# Designing a minibinder against a cyclic nucleotide-binding domain

The target is a bacterial cyclic nucleotide-binding domain-containing protein.

Target sequence: MLSVRKILILKKVPLFKDMTADALSILSSIAEEKVFGKSNQVFEKGDQGSSLYIIIDGSIRIHDAYDVQKASKTLAILKEGDFFGELSILGNESRSASATAVDDSVLLEIGQEPFHRMLMENFDLSKNLISTLADRIRQLTNKLQD

Starting binder: DAELERETAQQMALFRRLLQLAEDAEKSGTLSTKRKNEVMFYVSQGLAGVHRRLAGVLKRKRAKAAARARQ

Predicted starting complex, target first:
């Protein structure tokens, strides 16, 4: 992927909203493109994960069981512009759920250490991360009421 | 249950309050940007913990419902 195109794609990701051109350039240099075919697993619950992923094309199912076809075990369906895998790198813990590609998907992978440095250096990144986590917590709270 | 929802709401309110205090303190010059970012990182870790706990509760609730459906 051309670096200019990668920066333009990153600029549209909600997690990176309001970040400077310099910060987006750094993100472009640390992000690694990963491709997953339909139904391929990105990671499994219990894995030692050290990366966060951003969906730039396709969709990812977050789930608790090995059965990709049973919606009752789905925790979330994430789409282009969403991120996942942050819980284990924020808490330095194993993956709390499995992630599987629903469609052929292209992801950007960012390692734990560079991501922590970006958080410490970029207020807007931290603000966007906190806002997204708060929204996801609200969604889980609503599901518990069902 | 209702106790879990109340405790979660209290934790979220505490984090929201800490963020507002840090932002206000930075704007007034009484807190450095570096220290504000440290507070932000600490809050993000706390939110990850809340999310993990709620997801675990949801998993157990769904497992109990599935078991009851089988009789």
């Amino acid at each position: 992927m051309l670096s200019v195109r990668k920066i333009l794609i990153l600029k549209k990701v909600p997690l990176f909203k309001d970040m400077t051109a310099d910060a987006l350039s750094i993100l472009s240099s640390i992000a690694e493109e990963k491709v997953f075919g339909k139904s391929n697993q990105v990671f499994e619950k219990g894995d030692q994960g050290s990366s966060l992923y951003i969906i730039i094309d396709g969709s990812i199912r977050i789930h608790d069981a090995y059965d990709v076809q049973k919606a009752s075990k789905t925790l979330a369906i994430l789409k282009e512009g969403d991120f996942f895998g942050e819980l284990s790198i924020l808490g330095n813990e194993s993956r709390s759920a499995s992630a599987t590609a629903v469609d052929d998907s292209v992801l950007l992978e960012i390692g734990q250490e560079p991501f922590h440095r970006m958080l410490m250096e970029n207020f807007d990144l931290s603000k966007n991360l906190i806002s997204t986590l708060a929204d996801r917590i609200r969604q889980l709270t609503n599901k518990l009421q069902d | 249950d209702a106790e879990l929802e109340r405790e979660t709401a209290q934790q979220m309110a505490l984090f929201r309050r800490l963020l507002q205090l840090a932002e206000d303190a930075e704007k007034s010059g009484t807190l450095s940007t570096k220290r504000k970012n440290e507070v932000m990182f600490y809050v993000s870790q706390g939110l990850a913990g809340v999310h993990r706990r709620l997801a675990g509760v949801l998993k157990r609730k769904r497992a109990k419902a599935a078991a009851r459906a089988r009789q």

Every structure and every change in binding described here is predicted by computation, not measured.

## 1. Positions 44 and 47

Does changing serine 44 to alanine and leucine 47 to isoleucine in the binder help, hurt or make no difference? It hurts predicted binding badly.

On the binder's second helix, Ser44 rests against the target's Leu90, and Leu47 against its Ile130, Leu133 and Ile137. The new design has no reliable placement on the target. The missing hydroxyl or isoleucine's different branching could be responsible. The starting sequence remains our working design.

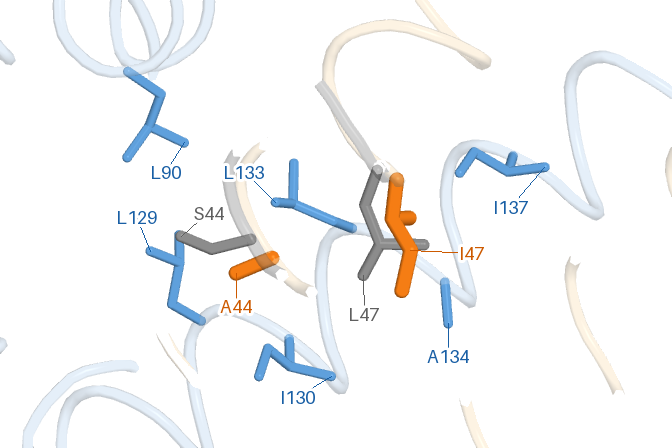
Serine 44 to alanine and leucine 47 to isoleucine are overlaid on the earlier pose, with old side chains gray, new ones orange and target residues, including Leu90, Ile130 and Ile137, blue. Here and below, any dashes link polar atoms that lie close in one sampled model; the text follows the consensus of the predictions, so the two can differ.

## 2. Positions 8 and 65

Is threonine 8 to isoleucine, with alanine 65 to arginine, a gain, a loss or neutral? A large predicted loss, so we keep neither.

Thr8, on the binder's first helix, only grazes the target's Ile137 and Thr141, and Ala65, on its second, has no lasting partner. Yet no convincing complex emerges, a result these contacts do not explain.

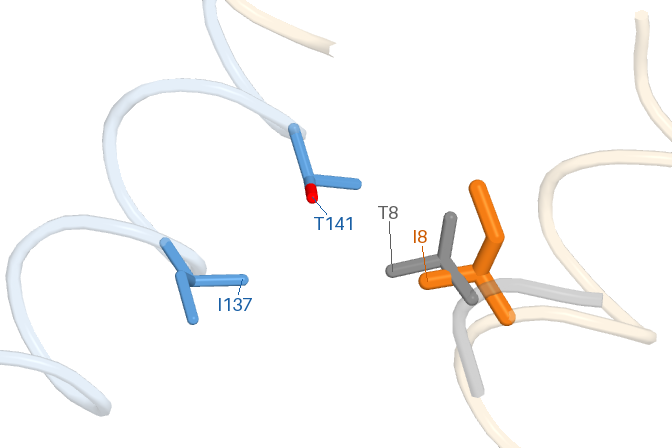
Threonine 8 to isoleucine is overlaid on the earlier pose beside target Ile137 and Thr141.

## 3. Positions 47 and 50

Which way does affinity move with leucine 47 to lysine and valine 50 to phenylalanine? Steeply downward, by prediction.

Both original side chains touch the target's Ile137, and afterward the binder cannot be placed with confidence. Lysine may bury a charge among hydrophobic groups, and phenylalanine may crowd them. The working design stands.

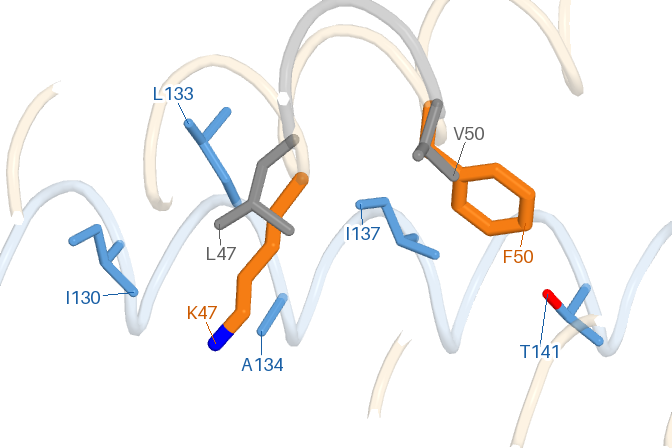
Leucine 47 to lysine and valine 50 to phenylalanine are overlaid on the earlier pose near target Ile130, Leu133 and Ile137.

## 4. Position 59

Does lysine 59 to glycine help, hurt or change nothing? It helps predicted binding, and Gly59 enters the working design.

Late in the binder's second helix, Lys59 forms a salt bridge with the target's Asp64 but also lies near its positively charged Lys45. Glycine makes no stable contact, while binder Arg52 gains one with target Ser96. Relief from repulsion plausibly outweighs the lost salt bridge.

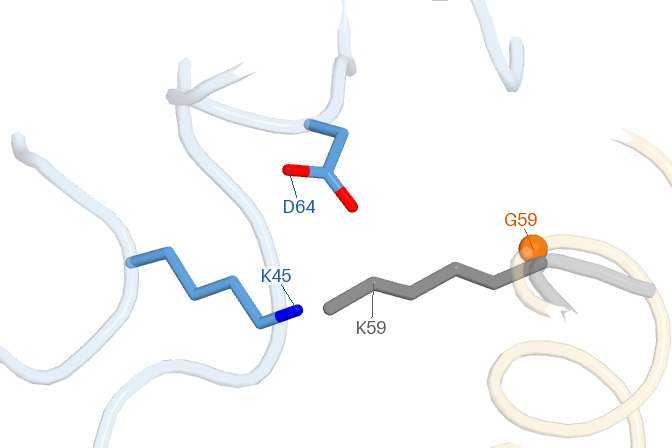
Lysine 59 to glycine is shown with target Lys45 and Asp64.

## 5. Positions 38 and 65

Would you call glutamate 38 to glutamine, with alanine 65 to arginine, a gain, a loss or neutral? Neutral, in the prediction, and neither is carried forward.

Binder residue 38 leans on the target's Met120 whether acid or amide, suggesting that this contact needs no charge. The new Arg65 merely brushes target Asp146, and binder Leu54 adds a contact with target Ile137, without evident benefit.

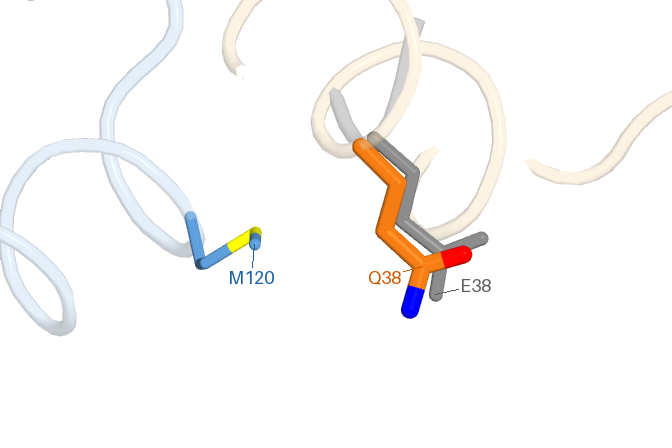
Glutamate 38 to glutamine appears beside target Met120.

## 6. Position 52

Where does arginine 52 to phenylalanine send affinity? Predicted affinity falls sharply, so arginine stays.

From the middle of the binder's second helix, Arg52 forms a salt bridge with target Glu93, hydrogen-bonds to the backbone of target Ser94 and touches nearby Ser96. With phenylalanine, no dependable bound arrangement appears, probably because the ring supplies neither charge nor hydrogen bond donors to this polar loop.

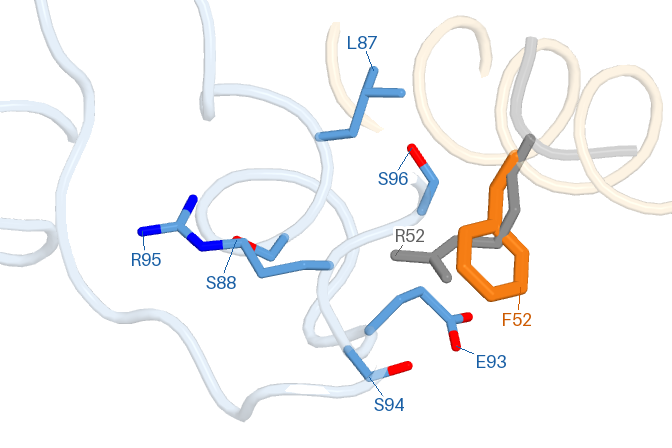
Arginine 52 to phenylalanine is shown with target Glu93, Ser94 and Ser96.

## 7. Positions 57 and 62

Are valine 57 to leucine and arginine 62 to serine together helpful, harmful or neutral? Harmful to modelled binding, and both are dropped.

Leucine keeps valine's contact with the target's Leu144. Serine touches target Lys73 but gives up arginine's hydrogen bond to the backbone of target Thr74. Its shorter reach may be the cause, though the substitutions are not separated.

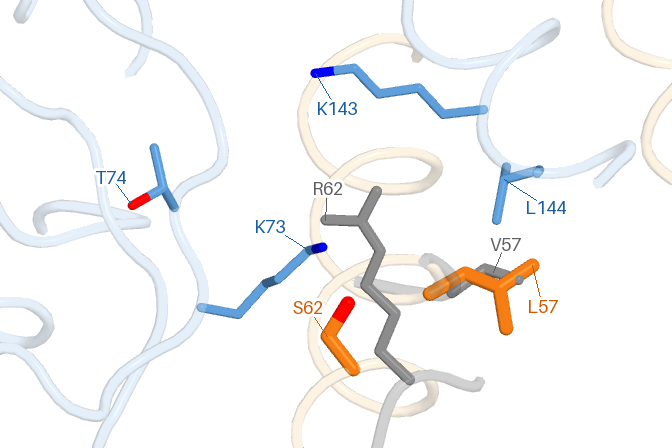
Valine 57 to leucine and arginine 62 to serine appear with target Lys73, Thr74 and Leu144.

## 8. Position 61

Does lysine 61 to arginine count as a gain, a loss or neither? Neither: computed binding is about the same, and the working design keeps lysine.

Both long, positive side chains hydrogen-bond to the backbone of the target's Leu144. Arginine also lies against that residue, which apparently adds little.

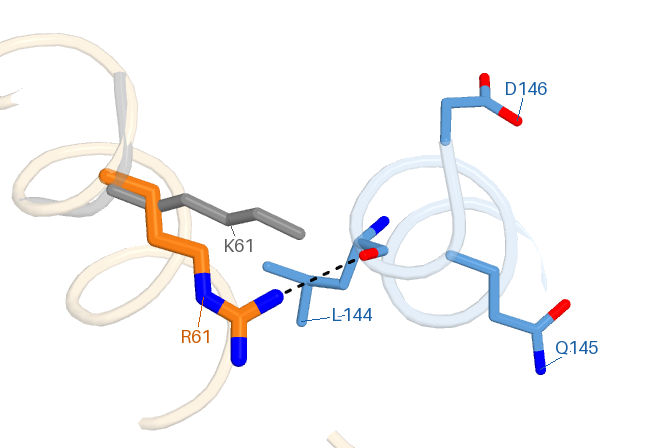
Lysine 61 to arginine is shown near target Leu144, Gln145 and Asp146.

## 9. Positions 38 and 52

In which direction do glutamate 38 to glutamine and arginine 52 to histidine shift affinity? Far downward, the prediction says, so we set this design aside.

Binder Gln38 still meets the target's Met120. Histidine retains target Ser96 but loses the salt bridge and backbone hydrogen bond to that loop. Since Gln38 is tolerated in design 5, the shorter, mostly uncharged histidine is the likelier cause.

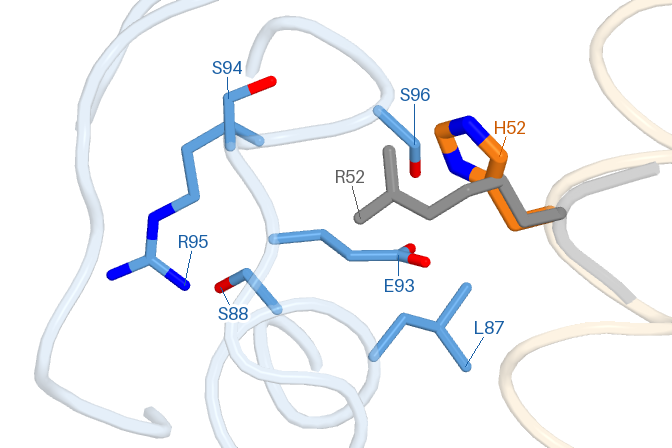
Arginine 52 to histidine appears with target Glu93, Ser94 and Ser96.

## 10. Positions 41 and 62

Will phenylalanine 41 to histidine, with arginine 62 to glutamine, help, hurt or do nothing? It hurts predicted binding greatly, and the working design holds.

Early in the binder's second helix, Phe41 nestles against the target's His116, Leu119 and Met120, while binder Arg62 bonds to the backbone of target Thr74. The new design finds no trustworthy fit. A polar ring may suit that largely hydrophobic patch poorly, and glutamine may fall short of the backbone.

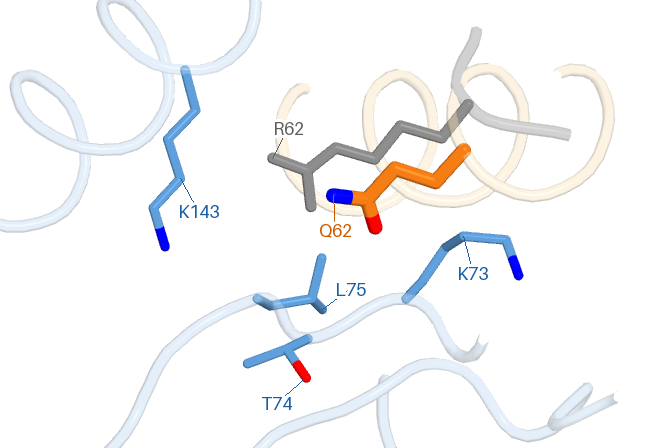
Arginine 62 to glutamine is shown near target Lys73, Thr74 and Leu75.

## 11. Positions 41 and 58

Is phenylalanine 41 to tyrosine, with leucine 58 to phenylalanine, a gain, a loss or neutral? A heavy predicted loss; neither is kept.

Binder Phe41 sits on the patch around target Leu119, and binder Leu58 against target Lys143 and Leu144. Both side chains grow, and the binder's position becomes uncertain. Crowding at either site is possible, as is a dislike of polar rings at 41, which would also fit design 10.

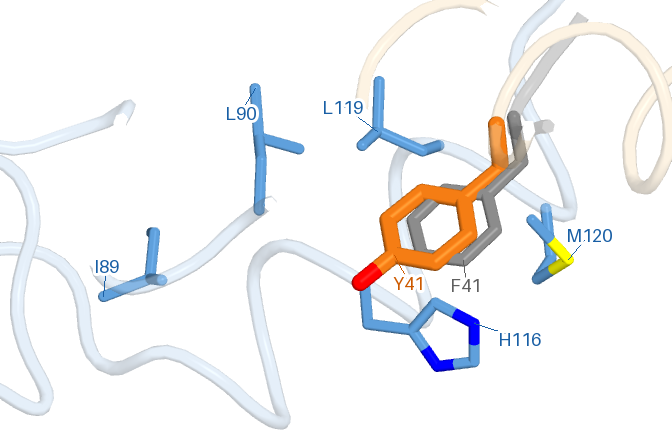
Phenylalanine 41 to tyrosine appears among target His116, Leu119 and Met120.

## 12. Position 61

Which way does lysine 61 to glutamine move affinity? Expected affinity drops, so lysine remains.

The hydrogen bond to the backbone of the target's Leu144 gives way to a glancing touch. Because arginine preserves both that bond and predicted binding, this site seems to prefer a long, positive donor, a natural partner for the carbonyls at a helix's end.

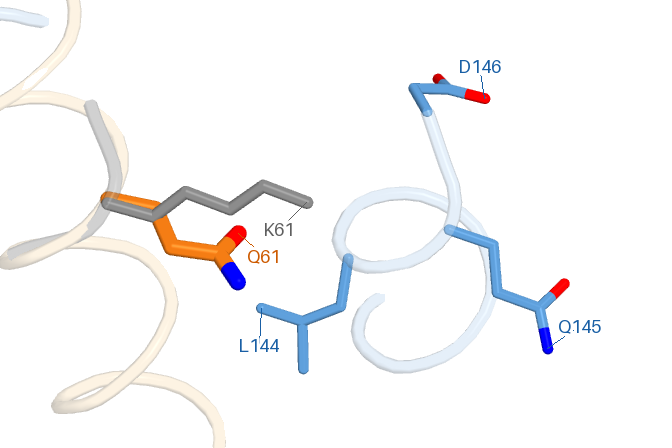
Lysine 61 to glutamine is shown beside target Leu144, Gln145 and Asp146.

## 13. Positions 40 and 52

Do methionine 40 to glutamine and arginine 52 to methionine help, hurt or leave things level? They hurt severely in the prediction and are discarded.

Binder Met40 spans the target's Phe123, Ser126, Lys127 and Ile130, while binder Arg52 pairs with target Glu93. No credible complex survives the substitutions. One makes a hydrophobic contact polar and the other removes a paired charge, so either might suffice.

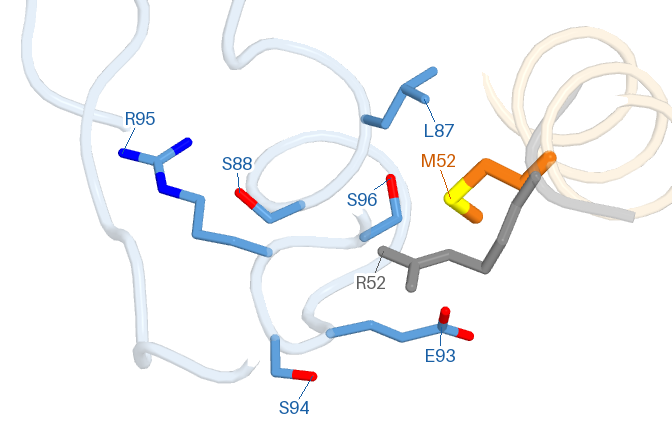
Arginine 52 to methionine is overlaid on the earlier pose near target Glu93, Ser94 and Ser96.

## 14. Position 54

How would you label leucine 54 to valine: gain, loss or neutral? A large loss in computed binding, so we retain leucine.

Binder Leu54 reaches from the second helix to the target's Leu140 and Leu144; valine reaches only the former. Being hydrophobic is apparently not enough without the length, and valine's weaker preference for helices may add to the cost.

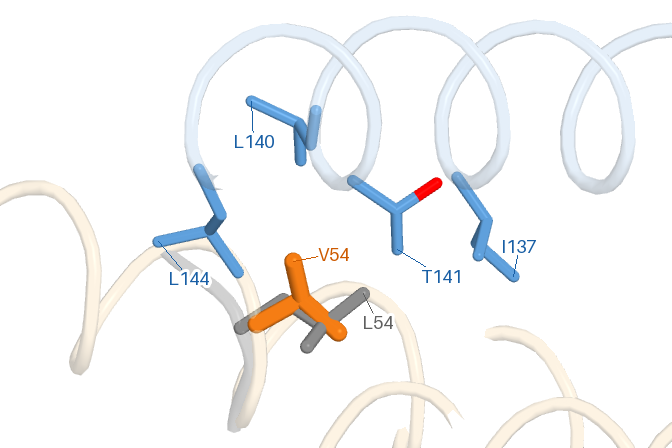
Leucine 54 to valine appears with target Ile137, Leu140 and Leu144.

## 15. Positions 8 and 37

Where does affinity go with threonine 8 to isoleucine and asparagine 37 to leucine? Upward, by prediction, and both join the working design.

Binder Ile8 only skims the target's Ile137. Early in the binder's second helix, Leu37 gives up asparagine's hydrogen bond to the backbone of target Met120 but spreads over target Met120, Glu121 and Phe123. Binder Leu54 also picks up target Ile137. Broader packing is a plausible explanation, although neither substitution is tested alone.

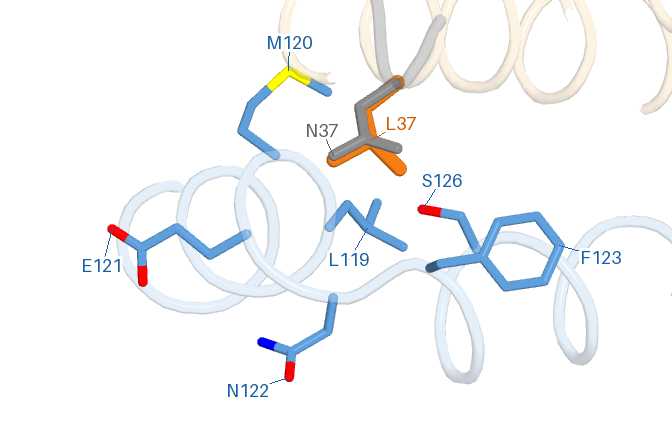
Asparagine 37 to leucine is shown with target Met120, Glu121 and Phe123.

## 16. Positions 36 and 51

Does lysine 36 to tryptophan, with histidine 51 to aspartate, help, hurt or neither? It hurts modelled binding by a wide margin, leaving the working design unchanged.

Tryptophan keeps lysine's contact with the target's Phe123. Histidine touches target Leu87, Arg136 and Leu140, whereas aspartate keeps only Leu87 and sits near the target's negative Glu86. Binder Arg52 also loses a hydrogen bond to the backbone of target Leu87. Repulsion and lost packing point toward aspartate, without clearing tryptophan.

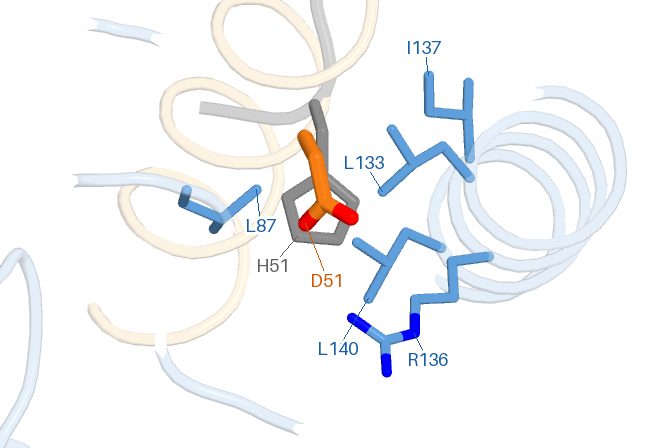
Histidine 51 to aspartate appears among target Leu87, Arg136 and Leu140.

## 17. Positions 44 and 57

Is serine 44 to asparagine, with valine 57 to threonine, a gain, a loss or neutral? A predicted gain, and we keep both.

In the working design, Ser44 has only faint contacts. Asparagine hydrogen-bonds to the target's backbone at Ser126 and Ile130 and presses against its Leu129 and Ile130. Threonine settles against target Leu144, which valine now only grazes, and binder Arg52 gains a bond to the backbone of target Ser94. The added hydrogen bonds may matter, but the credit belongs to the pair.

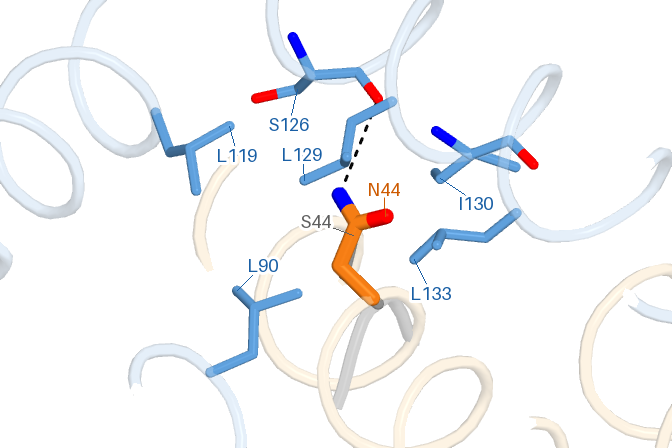
Serine 44 to asparagine is shown with target Ser126, Leu129 and Ile130.

## What the target asks of a binder

Design 17 is the best overall, with predicted binding far better than at the start. It carries Ile8, Leu37, Asn44, Thr57 and Gly59.

Final binder: DAELEREIAQQMALFRRLLQLAEDAEKSGTLSTKRKLEVMFYVNQGLAGVHRRLAGTLGRKRAKAAARARQ

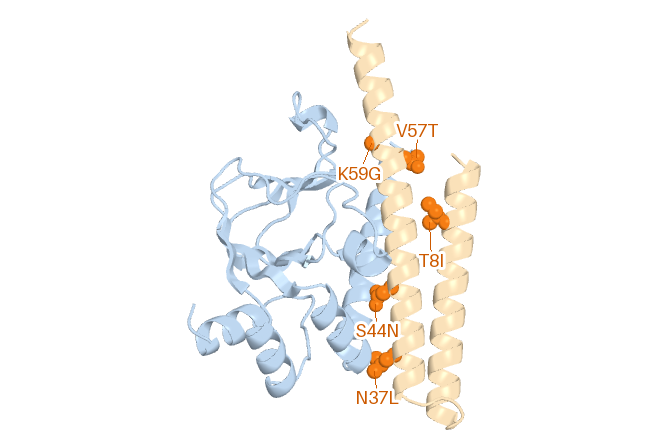
The final complex shows the target in pale blue and the binder in pale orange, with side chains that differ from the start as orange spheres.

The predictions favor a hydrophobic face along the binder's second helix. Its Leu37, Met40 and Phe41 cover the target around Met120 and Phe123, and its Val43, Leu47, Val50, Leu54 and Leu58 follow the target helix from Ile130 to Leu144, supported by Met12 and Leu19 from the binder's first helix. Leucine's reach appears especially valuable at 54.

They also favor well-placed polar groups on the binder: arginine at 52 for target Glu93, histidine at 51 between target Leu87 and Leu140, and donors to the target's backbone, namely asparagine at 44, lysine or arginine at 61 and arginine at 62.

They argue against replacing the binder's Arg52, shortening its residues 54 or 61, or keeping lysine at 59 near target Lys45. Less certainly, because the evidence comes from paired substitutions, they disfavor an acid at binder position 51 and polar side chains at 40, 41 and 47.